# Designing a minibinder for a poplar Syndetin C-terminal domain-containing protein

The target is the Syndetin C-terminal domain-containing protein of *Populus tomentosa*, or possibly one domain of it.

Target sequence: MHKKPSTGWFSMLAYTSDDQFPMYVDRIANAKWEVKELGLEHNGYVDLLLGEFKHYKTRLAHGGIHKEVQDRLLEYGLEIVAETLIEGLSRVKRCSNEGRALMSLDLQVLINGLQHFVPVNVKPKLQMVETFIKAYYLPETEYVHWARAHPEYRKNQIVGLVNLVATMKGWKRKTRLEVIEKIE

Starting binder: MITKEELADELNQILDDVLFSDEFSEILNKAWELGGDDGVKSIFKAYRKYRSEIFKIVLDEFDKAEKKISED

The predicted pose of the binder on its target:
């Protein structure tokens, strides 16, 4: 599904700096992740983000902003994309194993596309998203240690992941509450 | 009647135009010259903060006006 962005990349920037939930966070959280099969198609939000990033690059190139500053603003854009993805994925309430693989596909398509727009290697800048996606597969006994080893994630983001896993894997209520309590 | 989404879109366009104005571009360039990454990051963070605050105020006032109309 493709929808033309109404305001571009700066609308995304405005919403990611506060407790307000930007449209892209909601779009990712509400995407269809309970899929039965992993197809070859990524989700439409990827195409929208790529289009917005391209537009932003084009706007930077036509203004009076020096090349060095343009490059730094594009690099900071990658940090915002990473935070947007993690926040959106942390709010997913239901997801199949195939859906988690689709998240990885979406991320790979996004990395490949963004690489066309920035002078730095994109994959390391988005590594924390891949790590968050893969943490879904951790054994229930590992989440507290993992959370302590990864201070780069907000506590509510990790709690969101744990709640998703606990729901989909059928954890006992006591286990879920103990893990969340030790992480909060 | 303009929707809240349409108002937000218009406000986003206005705020984008400020960022790409000649005046603001020169501020960003100067910030790089004076403080490198830290200088640019500081100005960009300030812009994002005030942009977010402006959105909150405008959309809150829209909600108040919409509520008043629905009460009539």
């Amino acid at each position: 599904m493709h929808k033309k962005p109404s305001t571009g990349w700066f609308s995304m920037l405005a919403y990611t700096s506060d407790d307000q939930f930007p449209m892209y966070v909601d779009r990712i959280a509400n995407a269809k992740w309970e899929v039965k099969e992993l197809g070859l198609e990524h989700n439409g939000y990827v195409d929208l983000l790529l289009g917005e990033f391209k537009h932003y690059k084009t706007r930077l190139a036509h203004g009076g902003i020096h090349k060095e500053v343009q490059d730094r603003l594009l690099e900071y854009g990658l940090e915002i994309v990473a935070e947007t993805l993690i926040e959106g994925l942390s709010r997913v309430k239901r997801c199949s194993n195939e859906g988690r693989a689709l998240m990885s596909l979406d991320l790979q398509v996004l990395i490949n596309g963004l690489q066309h727009f920035v002078p730095v290697n994109v994959k390391p800048k988005l590594q924390m998203v891949e790590t968050f996606i893969k943490a879904y597969y951790l054994p229930e006994t590992e989440y507290v240690h993992w959370a302590r080893a990864h201070p780069e994630y907000r506590k509510n983001q990790i709690v969101g992941l744990v709640n998703l896993v606990a729901t989909m894997k059928g954890w006992k209520r006591k286990t879920r509450l103990e893990v969340i309590e030790k992480i909060e | 009647m303009i929707t809240k989404e349409e108002l937000a879109d218009e406000l986003n366009q206005i705020l984008d135009d400020v960022l790409f104005s000649d005046e603001f571009s020169e501020i960003l360039n100067k910030a790089w010259e004076l403080g490198g990454d830290d200088g640019v990051k500081s100005i960009f963070k300030a812009y994002r903060k005030y942009r977010s605050e402006i959105f909150k105020i405008v959309l809150d006032e829209f909600d108040k006006a919409e509520k008043k109309i629905s009460e009539d």

All structures and outcomes here are computed predictions about the interface, not measurements.

## D16P+F20M+F55H

On binder helix 1, D16 touches target F10, and F20 nestles among target F10, Y56, R59 and L60. F55, on helix 3, has no lasting partner. Would D16P+F20M+F55H be a step backward?

Yes, predicted binding worsens, so the starting design remains the baseline. No reliable pose emerges. Proline may disrupt the helix, but the mutations cannot be judged separately.

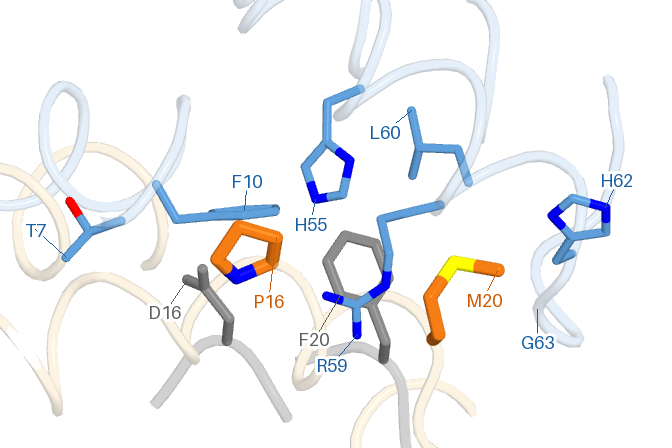
F20M and D16P overlaid on the earlier pose (old side chains gray, new orange), with target residues including F10, R59 and L60 in blue. Here and below, any dashes link polar atoms that lie close in one sampled model; the text goes by what most predictions agree on, which may be fewer bonds.

## S52A

S52, on binder helix 3, hydrogen-bonds to target D18. Does S52A leave the target bound more firmly than the baseline does?

No, about as firmly in the prediction, and it is dropped. A52 rests against target Y15, perhaps offsetting the lost hydrogen bond.

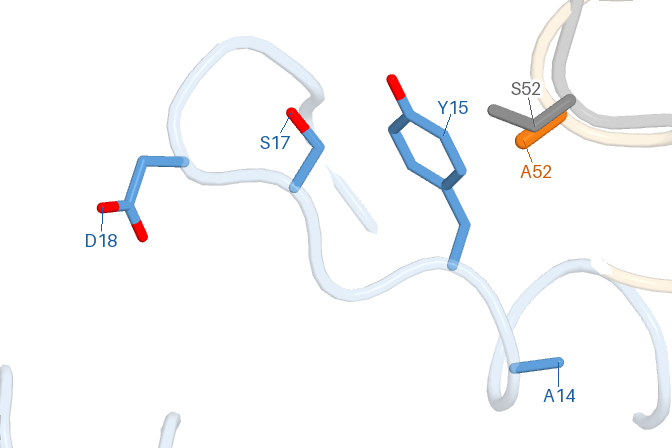
S52A with target Y15 and D18.

## R51E

On binder helix 3, R51 lies against target F10 and hydrogen-bonds to its backbone. Which way does affinity move with R51E?

Downward, as modelled, so R51 stays. The binder's placement becomes uncertain, possibly because glutamate's side chain cannot donate that hydrogen bond.

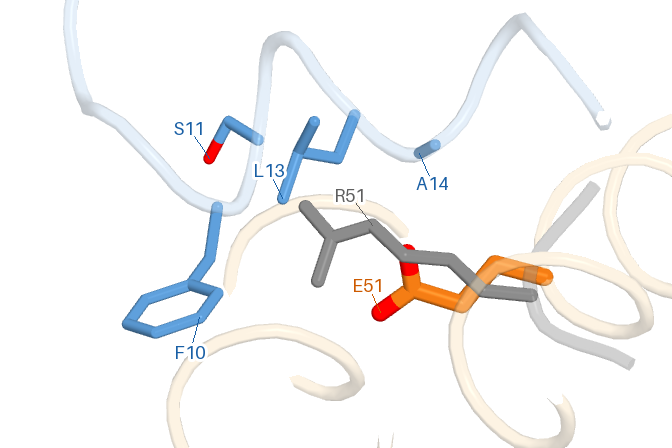
R51E with target F10, S11, L13 and A14.

## R48W

R48, also on binder helix 3, touches target L13 and I80. In which direction does R48W push binding?

Predicted binding falls, and the baseline stands. With no dependable pose to inspect, we can only suspect that rigid tryptophan fits poorly where flexible arginine lay.

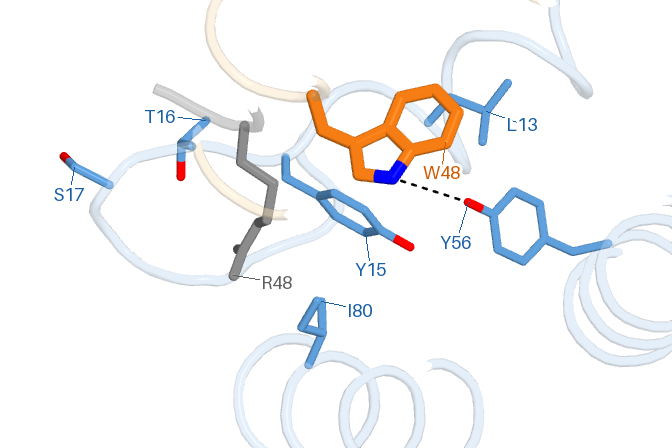
R48W with target L13, Y56 and I80.

## S25F

S25, on binder helix 2, meets target loop residues G64 and I65. Does S25F make this a better binder?

No, it is predicted to be much the same and is set aside. F25 reaches target L60, G63 and I65, but binder N12 and L28 lose target T7 and I65 respectively, suggesting an even trade.

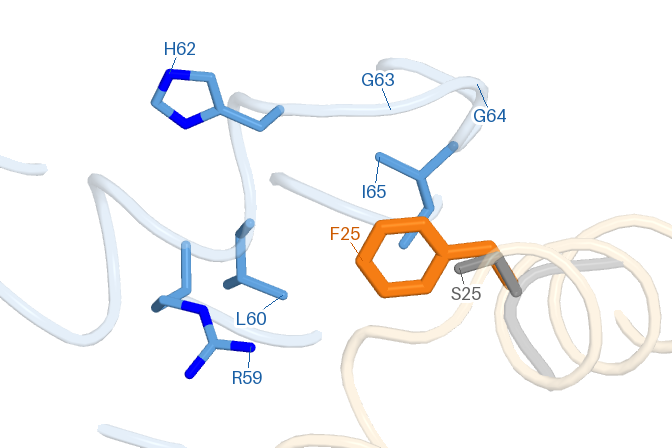
S25F with target L60, G63, G64 and I65.

## L19F

L19, on binder helix 1, only grazes target F10. Would you expect L19F to help the binder engage?

Yes, the predicted gain is large, and this variant becomes the baseline. F19 presses against target F10 and L73, while binder F44 and Y47 also gain contact with F10. The larger ring probably fills out a hydrophobic cluster.

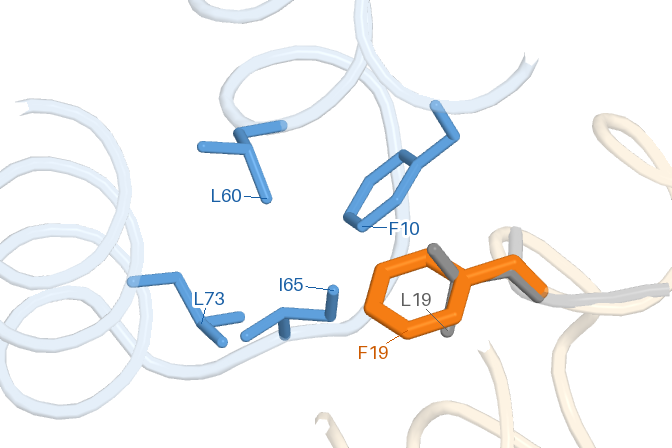
L19F with target F10, L60, I65 and L73.

## L28F+K41R+R51H

L28, on binder helix 2, touches target I65. On helix 3, K41 meets target Y76 and forms a salt bridge with E79, while R51 holds target F10. Would L28F+K41R+R51H be a step backward?

No, the prediction is more like standing still, and the baseline is unchanged. F28 reaches target L73. R41 keeps lysine's partners but nears the target's positive R72, and H51 touches F10 without the hydrogen bond. Gains and losses may cancel.

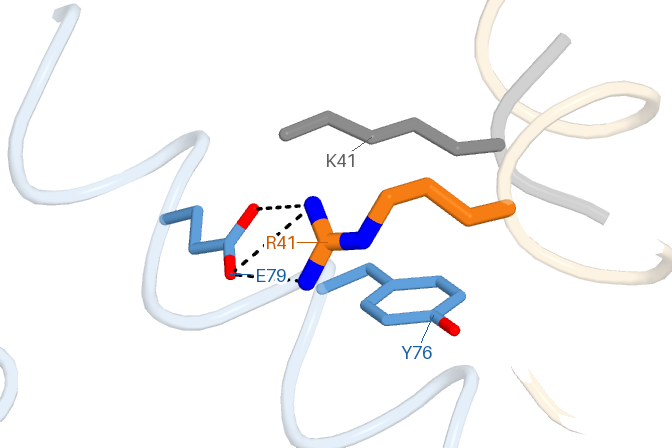
K41R with target Y76 and E79.

## F55D

F55, on binder helix 3, makes no consistent target contact. Does F55D, do you think, leave the target more firmly bound?

No, less firmly by prediction, so F55 stays. D55 finds no partner either, while binder F19 loses target L73 and binder R48 trades target I80 for a salt bridge to D19. Contacts at position 55 do not explain the decline.

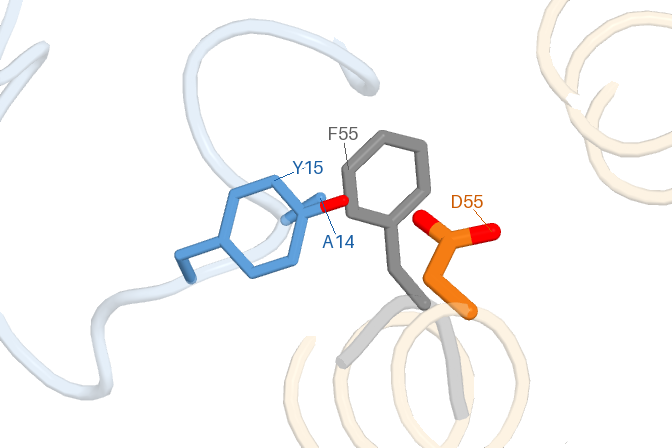
F55D with target A14 and Y15.

## D37E

D37, on binder helix 3, forms a salt bridge with target R72 and hydrogen-bonds through its backbone to target Y76. Which way does affinity move with D37E?

Computed affinity stays put, as does the baseline. E37 still touches R72 and bonds to Y76, but loses the salt bridge and approaches the target's negative E75, apparently at little cost.

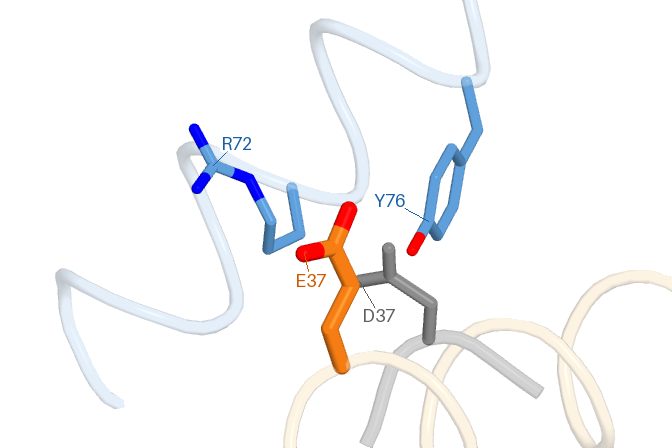
D37E with target R72 and Y76.

## R48K

Binder R48 still spans target L13 and I80. In which direction does R48K push binding?

Downward in the prediction, so arginine remains. K48 keeps L13 and pairs with target E83, but loses I80. Positive charge alone seems insufficient, and arginine's reach and shape may matter.

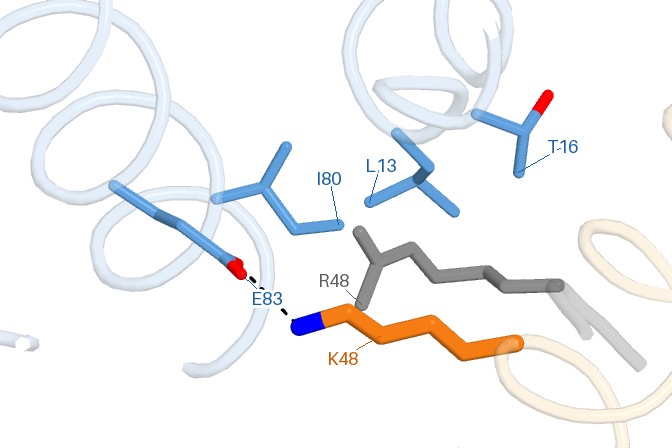
R48K with target L13, I80 and E83.

## S25A+V40L+S52R

Binder S25 sits against target G64 and I65. On helix 3, V40 meets target V69, L73 and Y76, and S52 now touches target A14 and Y15. Does S25A+V40L+S52R make a better binder?

Yes, it is predicted to, and all three join the baseline. A25 keeps serine's partners, L40 adds target R72, and R52 merely brushes target Y15, T16 and Q20. Leucine's reach or alanine's preference for helices could help, though neither is tested alone.

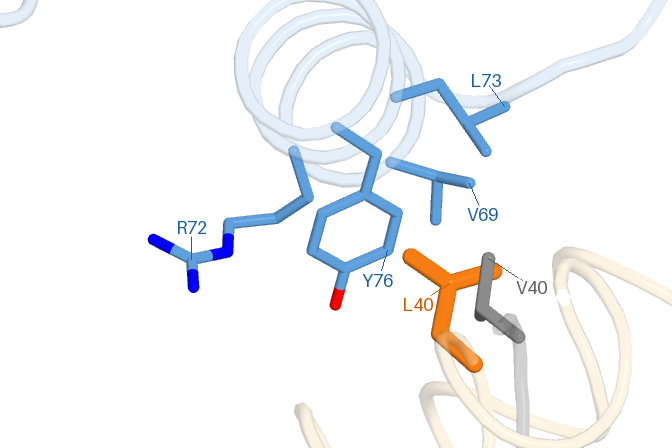
V40L with target V69, R72, L73 and Y76.

## E5P+D9N+A25G

On binder helix 1, E5 has no regular partner and D9 skims target T7. On helix 2, A25 touches target G64 and I65. Would you expect E5P+D9N+A25G to help engagement?

No, modelled engagement seems unaffected, and none is kept. P5 remains unengaged, N9 grazes target H2, and G25 only brushes I65. These positions may contribute little directly.

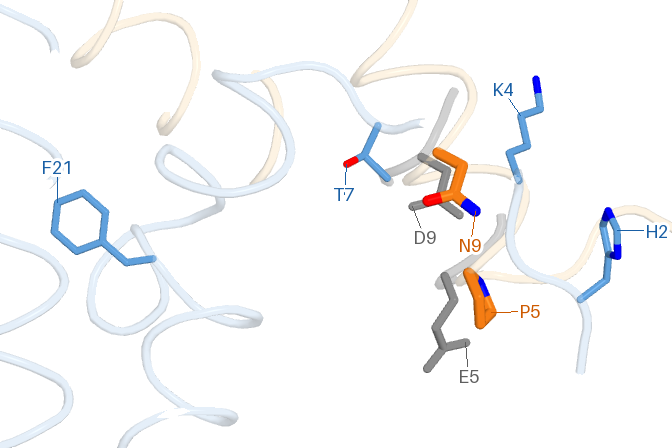
D9N and E5P with target H2, K4, T7 and F21.

## A8M

A8, on binder helix 1, rests against target F21. Would A8M be a step backward?

No, predicted binding holds level, and A8 stays. M8 has no persistent target contact, suggesting that the contact with F21 is dispensable.

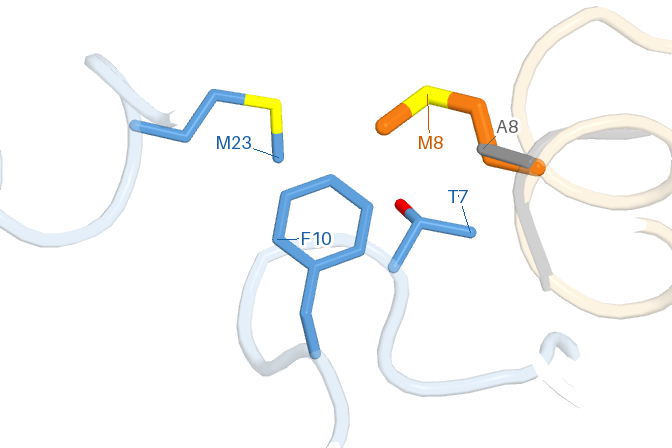
A8M with target T7, F10 and M23, the old binder overlaid on the new pose.

## L28F

Binder L28, on helix 2, still touches target I65. Does L28F alone leave the target bound more firmly than the baseline does?

Yes, more firmly as computed, and it is carried forward. F28 contacts target L73 and the pose shifts, bringing binder F19 against target Y56 and binder R51 against target L13. The ring may help reseat the binder. In L28F+K41R+R51H, the accompanying mutations or the different baseline may have hidden this benefit.

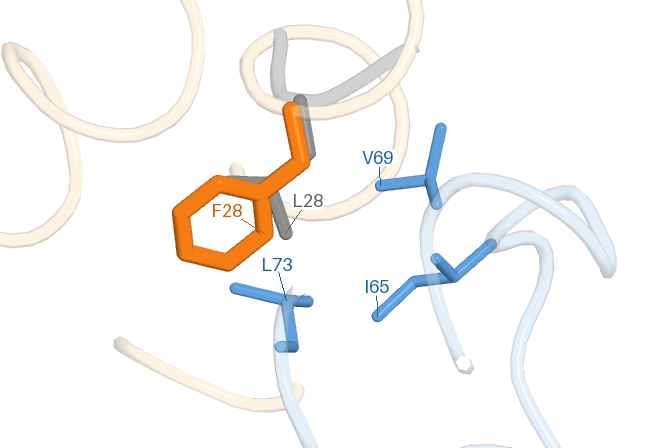
L28F with target I65, V69 and L73.

## D17Q+L40W+Y47L

D17, on binder helix 1, forms a salt bridge with target R59. On helix 3, L40 meets target V69, R72 and Y76, and Y47 meets target L13. Which way does affinity move with D17Q+L40W+Y47L?

Sharply downward in the prediction, so the variant is discarded. No trustworthy pose remains. Lost charge pairing, crowding by tryptophan or removal of the tyrosine ring could each contribute.

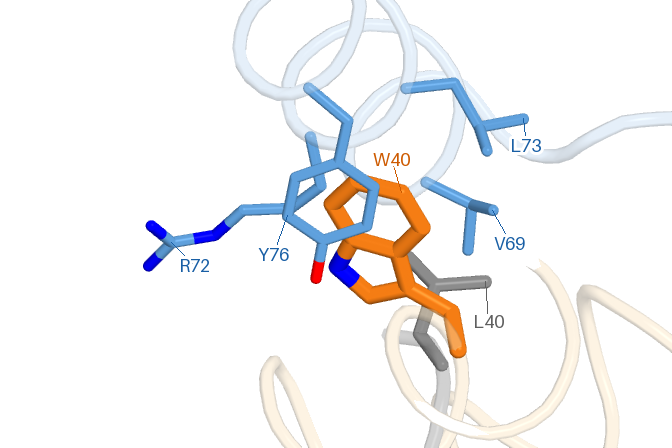
L40W overlaid on the earlier pose, with target V69, R72, L73 and Y76.

## R51Y+K56R+L59W

Along binder helix 3, R51 now touches target L13 and Y15 and hydrogen-bonds to L13's backbone. Binder K56 grazes target Q20, and binder L59 meets target S17. In which direction does R51Y+K56R+L59W push binding?

Modelled binding drops, and the baseline holds. In a shifted pose, Y51 touches target F10 and A14 and bonds to F10's backbone, R56 has no stable partner, and W59 meets target F21. The bulky rings may impose a poorer fit, but no single mutation can be blamed.

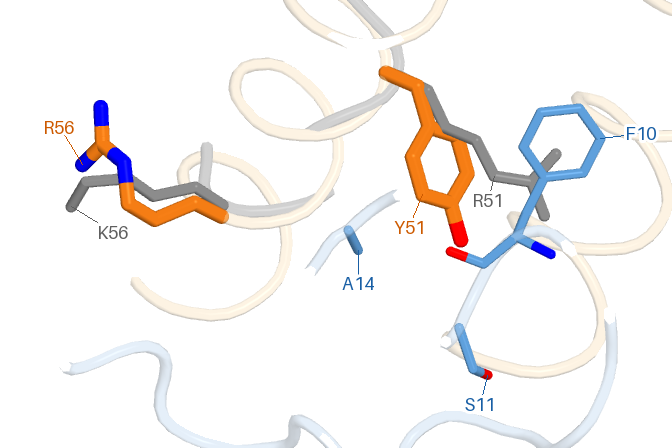
R51Y and K56R with target F10, S11 and A14, the old binder overlaid on the new pose.

## F20L

F20, on binder helix 1, sits among target F10, Y56, R59 and L60. Does F20L make a better binder?

No, a far worse one by prediction, so F20 stays. L20 retains R59 and L60 but loses F10 and Y56, and binder F19 also loses Y56. Leucine probably lacks the reach and flat face to hold this aromatic cluster together.

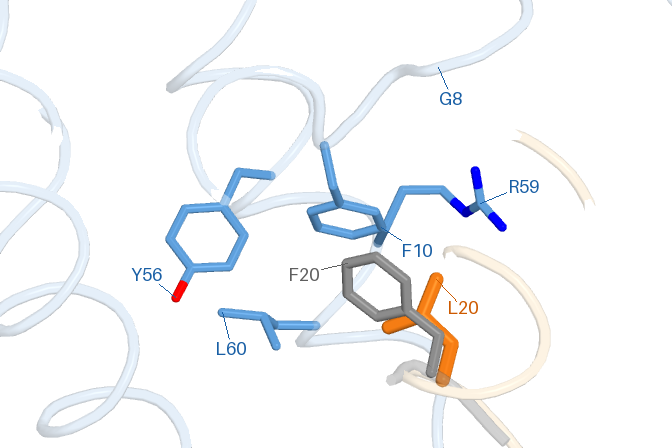
F20L with target F10, Y56, R59 and L60.

## L19F+S25A+L28F+V40L+S52R

The best design overall carries these five mutations and is predicted to bind far better than the start, with a confidently modelled interface.

Final binder: MITKEELADELNQILDDVFFSDEFAEIFNKAWELGGDDGLKSIFKAYRKYRREIFKIVLDEFDKAEKKISED

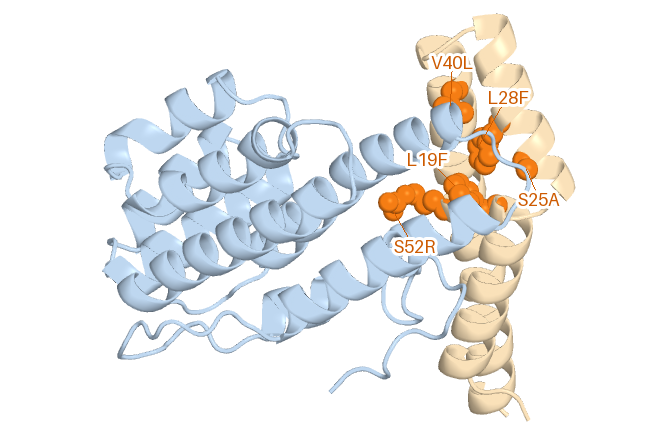
The whole final complex, with the target pale blue, the binder pale orange and side chains that differ from the start as orange spheres.

## What does this target want from a binder?

The predictions favor phenylalanine at binder positions 19, 20 and 28, facing the target's hydrophobic F10, Y56, L60 and L73. Each is supported by a single mutation. They also favor arginine at 48, lying across target L13 and I80 and pairing with E83. Arginine suits 51, where it bonds to the target backbone, though histidine is tolerated in combination.

Binder W32, L40 and F44 extend the nonpolar surface along the target helix from V69 to I80, although L40's benefit is seen only together with A25 and R52. Binder D17, D37 and K41 supply charges opposite to target R59, R72 and E79 respectively.

The predictions argue against leucine at 20, lysine or tryptophan at 48, and the acidic mutations R51E and F55D. Proline at 16 and large rings at 40, 51 or 59 also deserve caution, though that evidence comes only from combined mutations.